Predicted effects of interface mutations in a 75-residue minibinder against a bacterial deaminase domain

The surface covered by the binder is built around an exposed strand of the target, flanked on one side by the loop at the start of its chain and on the other by a helix and the loops around it. It carries acidic and basic side chains, with small greasy patches between them. The target is a CMP/dCMP-type deaminase domain-containing protein from Lysinibacillus mangiferihumi. Structures and effects alike were computed, each effect by comparing modelled interfaces, and nothing was measured.

Target sequence: MNPRVDQHIIDKVAEARGQLSNKYKEKGNFAYAEVNISGIDKKDFYAHSGIHDASKKIPGAEEFSFKTDNPIFQATEAPNKAGQSFLRDVDTEYKILNDLADKIGTNYEVKGSIRLFTEKDTCDSCNLIIKQFDEKYPNITIEVIHNNDNSILPK
Starting binder sequence: GEEDEEEVEEEVEIIVDEDGRRLIRFSITFTHYRKRGNQIRYRDSWVAPPGDEEENERAFREFFRREFRYFRLIR

Predicted starting complex, target first:
């Protein structure tokens, strides 16, 4: 992340975090994707590492990307920082990229761009998800932006 | 050409923190250009703490290696 050129991303994340309760507002990992893809109306995608289930109706997260029962891209097992391995089907990148792929569907030739920001560096499972997305939609440019493991402050 | 191309960009910027101290921001951009015309880009930055120039140089090399590893995993 470089604030000189990414201030709009900072603003989007800070605003989105600010709409959440204290349980989520300053905790976990946050991801934001700026999407410009032909035929896709939704421009802003959000995900929080602690918010997985649309049926919970978490205030401020109504339009976030959630865990899906029918993923297009497969998560793999990878360890967390404590060395505990589990299926990484709750990560922010997994939720956003599966949500987006569900909307694109079989339009494999679609053109456009994705600017995918995450506060934390991606794990091996998430890197494989990004690679799978790029392979499935080869006419989309992907920019991955990290914030050196630092959370953006809510506003 | 027959092969994909890669580009590495580095930028150094002096910034001023809230206490008026001058800090250095190091920014990296890695780009993988595909034959099809699309690309994969990876960007991050690191702000060196005030202090030892030699320690900051070592920390920058570690930052660069880590970020480049992530880029190689997605390209």
């Amino acid at each position: 992340m470089n604030p000189r050129v990414d201030q709009h991303i900072i603003d989007k994340v800070a605003e989105a975090r600010g709409q959440l309760s204290n349980k989520y507002k300053e905790k976990g990992n946050f991801a934001y994707a700026e999407v410009n893809i032909s035929g896709i109306d939704k421009k802003d995608f959000y995900a929080h590492s602690g918010i997985h289930d649309a049926s919970k109706k978490i205030p401020g997260a109504e339009e976030f990307s959630f865990k899906t029962d029918n993923p297009i891209f497969q998560a793999t097992e990878a360890p967390n920082k404590a060395g505990q391995s589990f299926l990484r089907d709750v990560d922010t990148e997994y939720k956003i990229l599966n949500d987006l792929a569900d909307k694109i569907g079989t339009n494999y030739e679609v053109k456009g761009s994705i600017r995918l920001f995450t506060e934390k560096d991606t794990c091996d499972s998430c890197n494989l998800i990004i690679k799978q997305f790029d392979e499935k939609y080869p006419n989309i440019t992907i920019e991955v932006i990290h914030n050196n493991d630092n959370s953006i402050l809510p506003k | 050409g027959e092969e994909d191309e890669e580009e590495v960009e580095e930028e150094v910027e002096i910034i001023v923190d809230e206490d008026g101290r001058r800090l250095i921001r190091f920014s990296i951009t890695f780009t993988h250009y595909r034959k099809r015309g699309n690309q994969i880009r990876y960007r991050d930055s690191w702000v060196a703490p005030p202090g030892d120039e030699e320690e900051n140089e070592r920390a920058f090399r570690e930052f660069f290696r880590r970020e480049f590893r992530y880029f190689r995993l997605i390209r």

In the starting model, the binder's third strand pairs with the target strand through the backbones of Gln39, Arg41 and Arg43, which meet target residues Ile142, Val144 and His146. Around this core, binder Glu11 and Glu13 form salt bridges with target Arg4, and binder Arg34 forms one with target Asp134. The binder's helix lies over target Asp121, Asn127 and Ile130, using Arg66, Tyr70, Leu73 and Ile74. Each candidate below was compared with the running best, at first this starting design.

One candidate combined the mutations Glu13 to Gln, on the first strand, and Arg66 to Tyr, on the helix. Glu13 had bridged target Arg4, while Arg66 had bridged target Asp121 and hydrogen-bonded to Asn148. The pair is predicted to be severely damaging. Gln13 made only marginal contact with Asn2 and Arg4, and Tyr66 sat at the fringe of target Lys81. Both mutations removed a charge that had an opposite partner, which may explain the loss, but their shares cannot be separated.

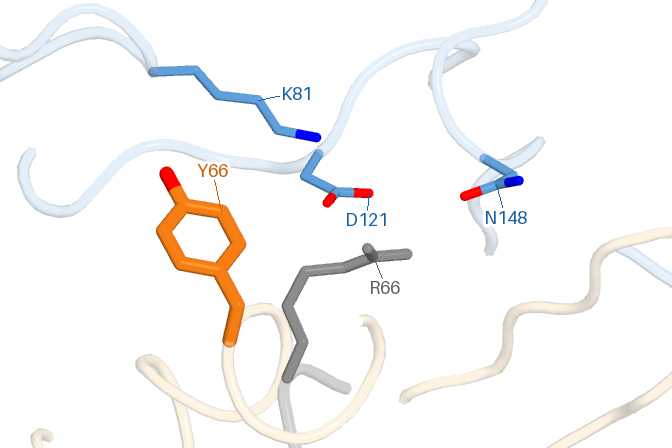
Arg66 to Tyr, with target residues Lys81, Asp121 and Asn148; the old side chain is gray, the new one orange and the target's residues blue. In every panel, a dashed line is a polar contact in that particular model; only those that persist from model to model count as bonds in the text.

Arg41, in the middle of the third strand, paired with the target strand through its backbone, while its side chain lay along target Glu143 and formed a salt bridge with it. The next mutation was Arg41 to Glu. It is expected to reduce affinity greatly, and the model gave no contacts that could be trusted. An acid facing Glu143 would probably repel it.

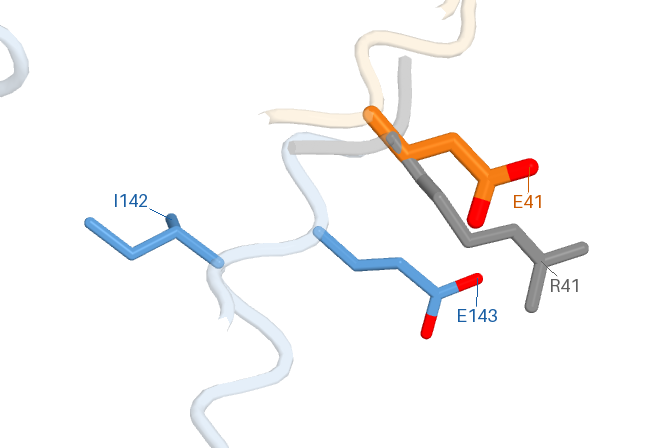
Arg41 to Glu, with target residues Ile142 and Glu143.

Arg66 to Leu was then tried alone, replacing the helix residue that had bridged target Asp121 and hydrogen-bonded to Asn148. The mutation is expected to hurt. Leu66 held no lasting contact with the target, and neighbouring Ile74 lost its packing on Ile130 and Val144. A greasy side chain can replace neither the charge nor the hydrogen bond, a likely reason for the decline.

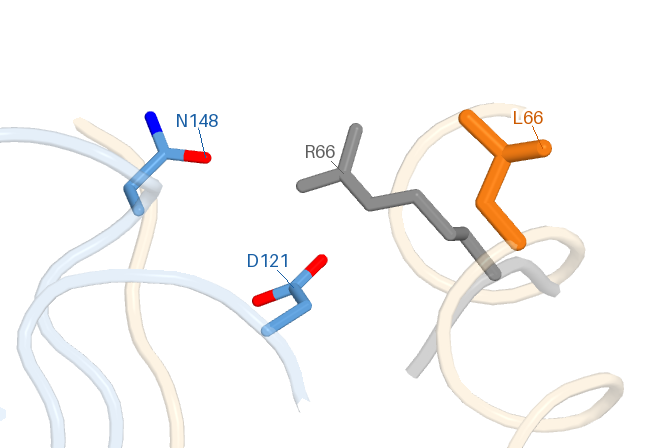
Arg66 to Leu, with target residues Asp121 and Asn148.

Arg43 sat on the third strand between two target acids, Asp6 and Glu143, bridging both and packing on Glu143 and Ile145, although target Arg115 was also near. Its backbone paired with Val144 and His146. Arg43 to Leu is predicted to destabilize the complex strongly, with no reliable arrangement to inspect. Leaving two acids without their positive partner is the probable cost.

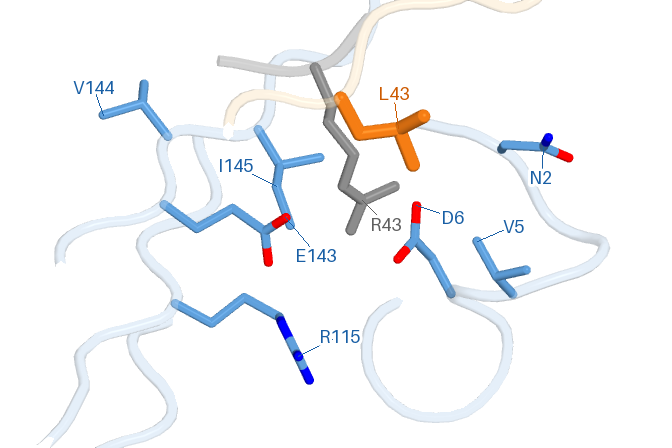
Arg43 to Leu, the variant laid onto the earlier design's pose, with target residues Asn2, Val5, Asp6, Arg115, Glu143, Val144 and Ile145.

On the second strand, Arg34 formed a salt bridge with target Asp134, and the mutation tested was Arg34 to Gln. Affinity is expected to be reduced. Gln34 stayed near Asp134 but made little of it, as might be expected of a side chain that is polar but uncharged.

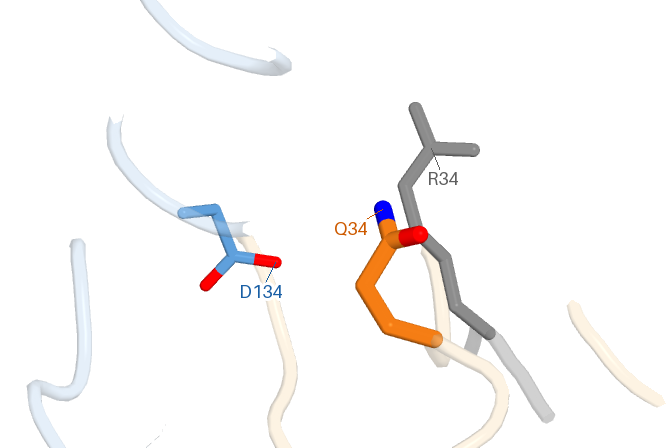
Arg34 to Gln, the old binder laid onto the new pose, with target residue Asp134.

The following candidate joined Arg36 to Thr with Tyr42 to Lys. Arg36, in a loop, had packed on target Pro138; Tyr42, on the third strand, had packed on Val144 and His146 and hydrogen-bonded to His146. Together the mutations are predicted to destabilize the complex. Thr36 lost its contact. Lys42 gained a salt bridge with target Asp121 and kept hold of His146, but gave up Val144. The new charge pair evidently did not make up for what the two changes cost, though the model does not show which cost more.

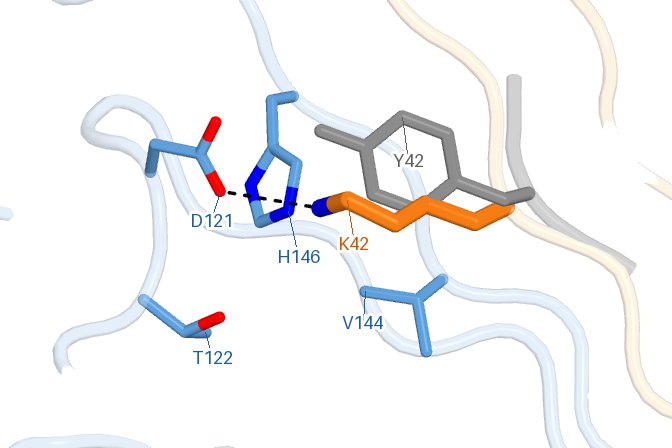
Tyr42 to Lys, with target residues Asp121, Thr122, Val144 and His146.

Arg43 to Met and Arg66 to Glu came next as a pair, replacing the arginine that bridged target Asp6 and Glu143 and the one that bridged Asp121. The combination is predicted to be severely damaging, and its contacts could not be read with confidence. Met43 lacks the charge to satisfy the two acids, and Glu66 would bring a negative charge towards another, so either could contribute.

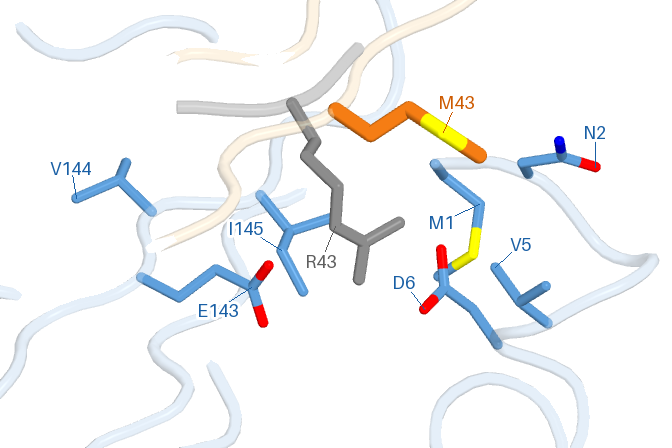
Arg43 to Met, the variant laid onto the earlier design's pose, with target residues Met1, Asn2, Val5, Asp6, Glu143, Val144 and Ile145.

Another double candidate carried Glu13 to Gly and Arg36 to Ile, removing the side chain that bridged target Arg4 and the one that packed on Pro138. It is expected to hurt binding badly. The modelled placement was too uncertain to show why, and neither mutation can be blamed on its own.

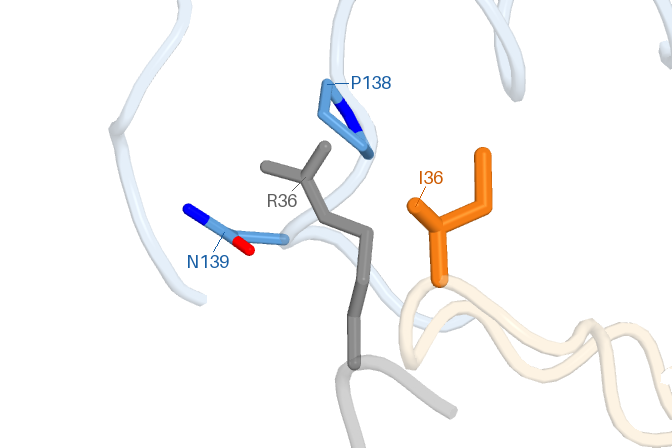
Arg36 to Ile, with target residues Pro138 and Asn139.

Arg41, the strand residue bridging target Glu143, was next changed to Gln. This is predicted to be damaging, though less so than Glu at the same position. Gln41 kept the backbone pairing with Ile142 and Val144 and still packed on Glu143, but the salt bridge was gone. The missing charge is therefore the most likely cause.

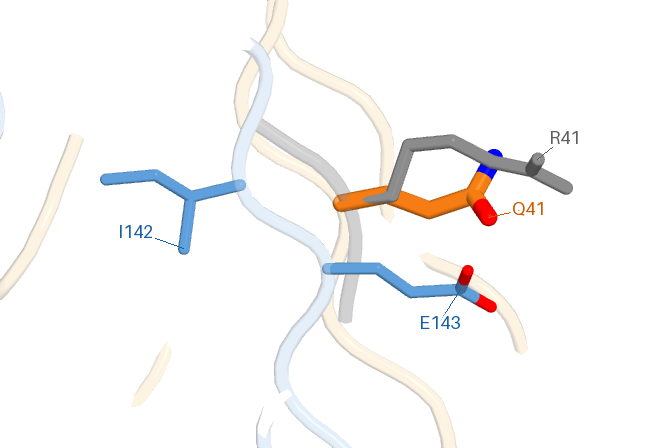
Arg41 to Gln, with target residues Ile142 and Glu143.

Glu67, on the helix, lay near target Asp121, an unfavorable meeting of like charges. The mutation was Glu67 to Leu, and it is predicted to be tolerated, with no clear change in either direction. Leu67 found no stable partner on the target. Tyr42 moved its hydrogen bond from His146 to Asn127 and lost its packing on His146, which may have offset any relief from repulsion.

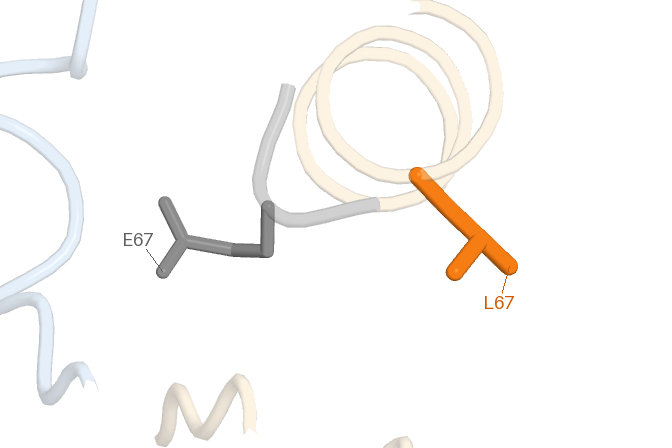
Glu67 to Leu, the old binder laid onto the new pose; no target residue is close enough to be drawn.

The mutation Arg43 to Asn again removed the side chain that bridged target Asp6 and Glu143. It is expected to reduce affinity, but less drastically than Leu. Asn43 kept the backbone pairing with Val144 and His146, while the salt bridges and the packing on Glu143 and Ile145 disappeared. A short, neutral side chain probably cannot serve both acids.

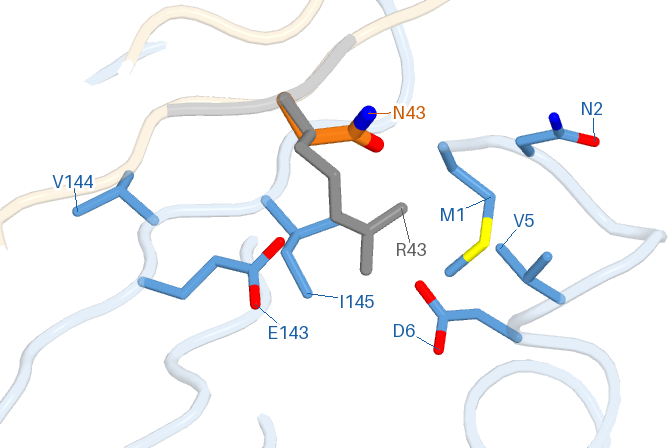
Arg43 to Asn, with target residues Met1, Asn2, Val5, Asp6, Glu143, Val144 and Ile145.

Glu13, bridged to target Arg4, was then replaced on its own by Leu. The mutation is predicted to be tolerated, leaving the design about level with the running best. Leu13 had only slight contact with Arg4, while Glu11 added a hydrogen bond to Asn2. Glu11 also bridges Arg4 in the starting model, so the second acid may be partly redundant.

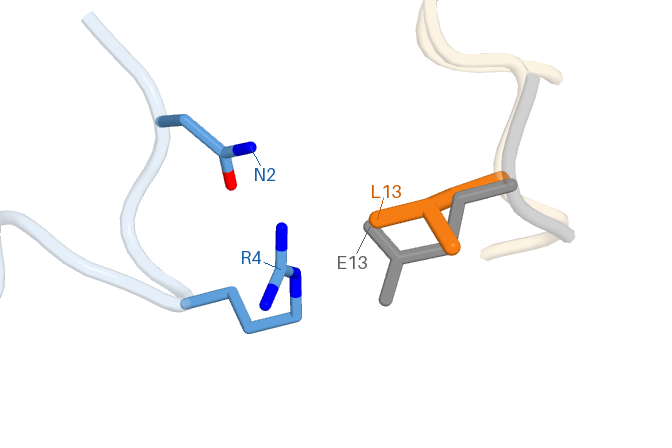
Glu13 to Leu, with target residues Asn2 and Arg4.

Two third-strand mutations followed together, Asp44 to Asn and Trp46 to Leu. Asp44 had hydrogen-bonded to the backbone of target Met1 and packed on His146, but lay close to acidic Asp121; Trp46 had only grazed Asn148. The pair is predicted to be highly advantageous, and it became the running best. Asn44 kept both earlier contacts and added a hydrogen bond to Asn148, and the backbone of Ser45 gained one to the same residue. Leu46 touched Asn148 as lightly as Trp46 had. Removing a negative charge near Asp121 is a plausible benefit, but the contribution of Trp46 to Leu was not isolated.

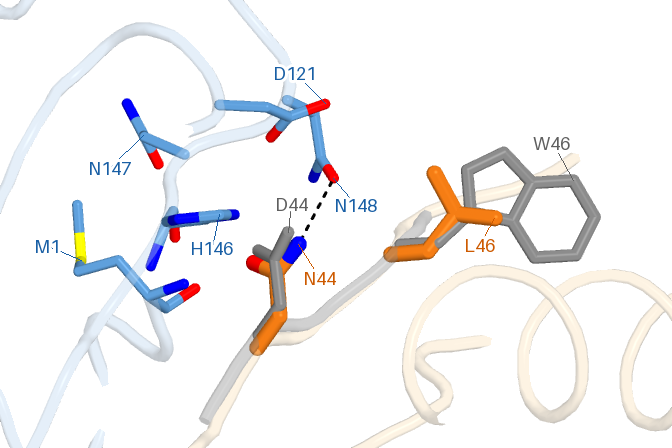
Asp44 to Asn and Trp46 to Leu, with target residues Met1, Asp121, His146, Asn147 and Asn148.

From this updated design, a candidate combined Arg36 to His with Asn44 to Glu. Arg36 now bridged target Glu109 as well as packing on Pro138, and Asn44 held Met1, His146 and Asn148. The mutations are predicted to destabilize the complex severely. His36 barely reached Asn139. Glu44 kept hydrogen bonds to the backbones of Met1 and Asn148 but put a negative charge back beside Asp121, a possible part of the penalty.

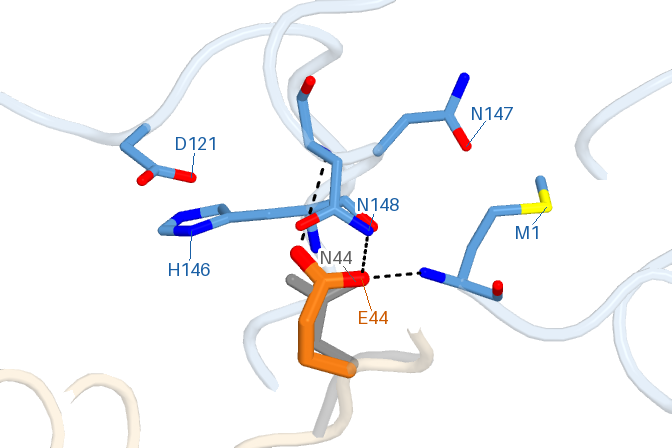
Asn44 to Glu, with target residues Met1, Asp121, His146, Asn147 and Asn148.

Glu13 to Asp was paired with Ser27 to Asp, on the second strand. Glu13 had bridged target Arg4, and Ser27 had hydrogen-bonded to Asn2. The double change is expected to hurt. Asp13 and Asp27 both made poor contact with those same partners, and Arg25 lost a hydrogen bond to Asn2. The shorter acid at position 13 may fall short of Arg4, but the pair does not reveal which mutation mattered.

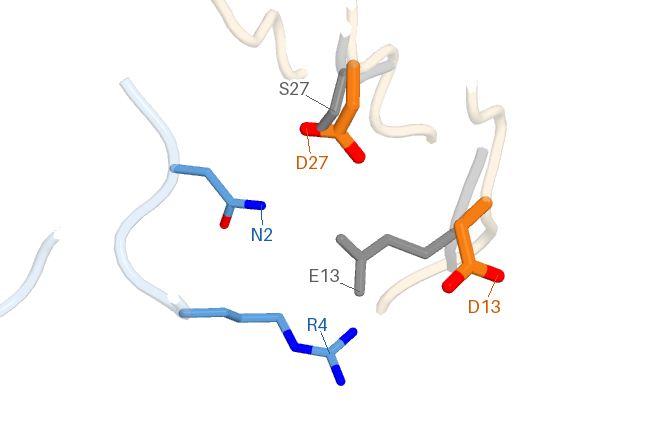
Glu13 to Asp and Ser27 to Asp, with target residues Asn2 and Arg4.

Tyr42 to Leu and Asn44 to Asp were introduced together. Tyr42 had packed on target Val144 and His146 with a hydrogen bond to the latter, and Asn44 had held Met1, His146 and Asn148. Affinity is expected to be reduced. Leu42 kept the packing but, having no polar group, lost the hydrogen bond. Asp44 still contacted all three of its partners, while Ser27 lost its hydrogen bond to Asn2. The effects of the two mutations remain entangled.

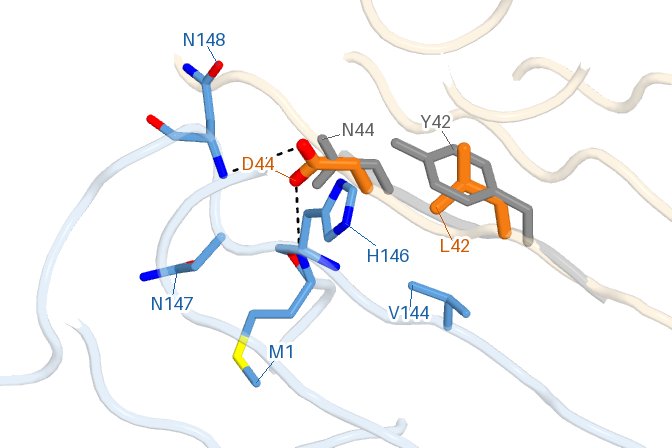
Asn44 to Asp and Tyr42 to Leu, with target residues Met1, Val144, His146, Asn147 and Asn148.

Arg41 to Leu tested a greasy side chain where arginine had bridged target Glu143. It is predicted to be severely damaging, and no dependable set of contacts emerged. Leucine offers Glu143 neither a charge nor a polar group, which probably explains why it fared worse than Gln.

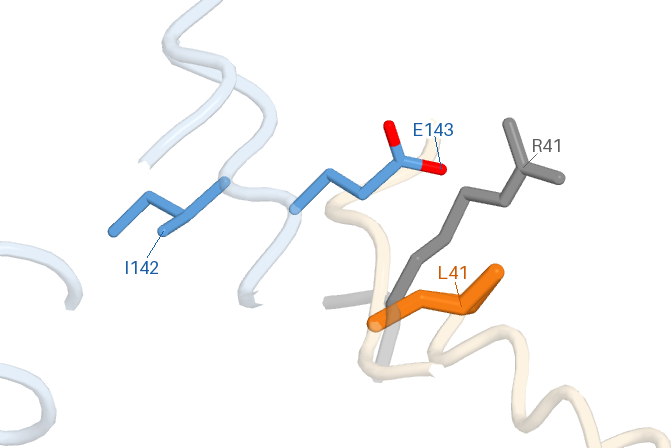
Arg41 to Leu, the variant laid onto the earlier design's pose, with target residues Ile142 and Glu143.

Pro50, in a loop away from the interface, had no lasting contact with the target, and the mutation was Pro50 to Leu. It is predicted to be advantageous, and the candidate replaced the running best. Leu50 did not touch the target either. On the helix, however, Tyr70 exchanged its contacts with Asp121 for hydrogen bonds to Thr122 and Asn127 and packing on Thr122. Whether that shift produced the gain is unclear; the contacts do not explain it directly.

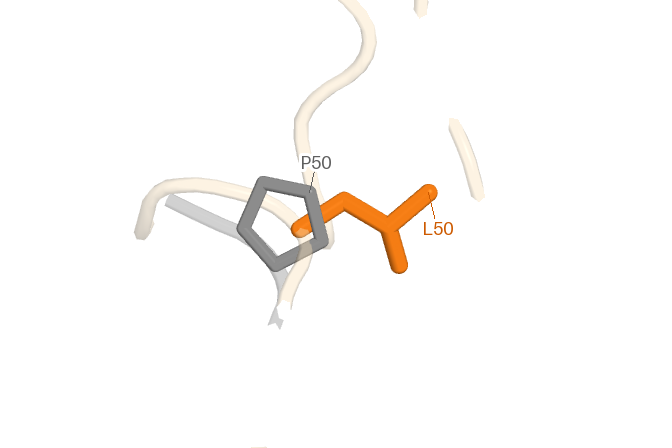
Pro50 to Leu; no target residue is close enough to be drawn.

The best design overall therefore carries Asp44 to Asn, Trp46 to Leu and Pro50 to Leu, and is predicted to be much stronger than the starting binder.

Final binder sequence: GEEDEEEVEEEVEIIVDEDGRRLIRFSITFTHYRKRGNQIRYRNSLVAPLGDEEENERAFREFFRREFRYFRLIR

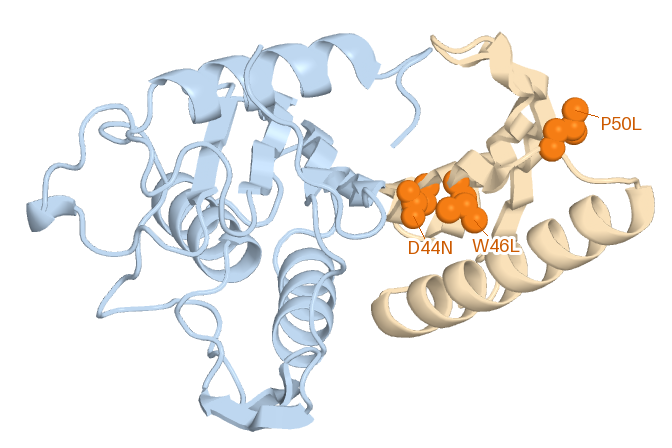
The whole final complex, with the target pale blue, the binder pale orange and the side chains that differ from the start shown as orange spheres.

Taken together, the predictions favor a binder that pairs its third strand with the target strand and answers the target's acids with arginine. Positions 41 and 43 matter most clearly. Arg41 faces Glu143, and Arg43 serves Asp6 and Glu143; neutral polar replacements were expected to hurt, and leucine at either position, or an acid at 41, to hurt far more. Arg34, opposite Asp134, and Arg66, near Asp121 and Asn148, also appear worth keeping, since losing either charge was predicted to be harmful.

Position 44 seems to want a small, neutral, polar side chain that can reach Met1 and Asn148. Acids there look unfavorable beside Asp121, although every test at this position came with a second mutation. Tyr42, which combines an aromatic face with a hydrogen bond to His146, and Arg36, beside Pro138, are best kept for now, because their replacements appeared only in weaker pairs. Near Arg4, the predictions leave more freedom: Glu13 could become Leu without clear loss while Glu11 remained. Glu67 was similarly replaceable. What to avoid, above all, is a greasy or acidic side chain where an arginine meets a target acid. The gain from Pro50 to Leu suggests that loop positions away from the interface also deserve testing, even when contacts give no clear reason.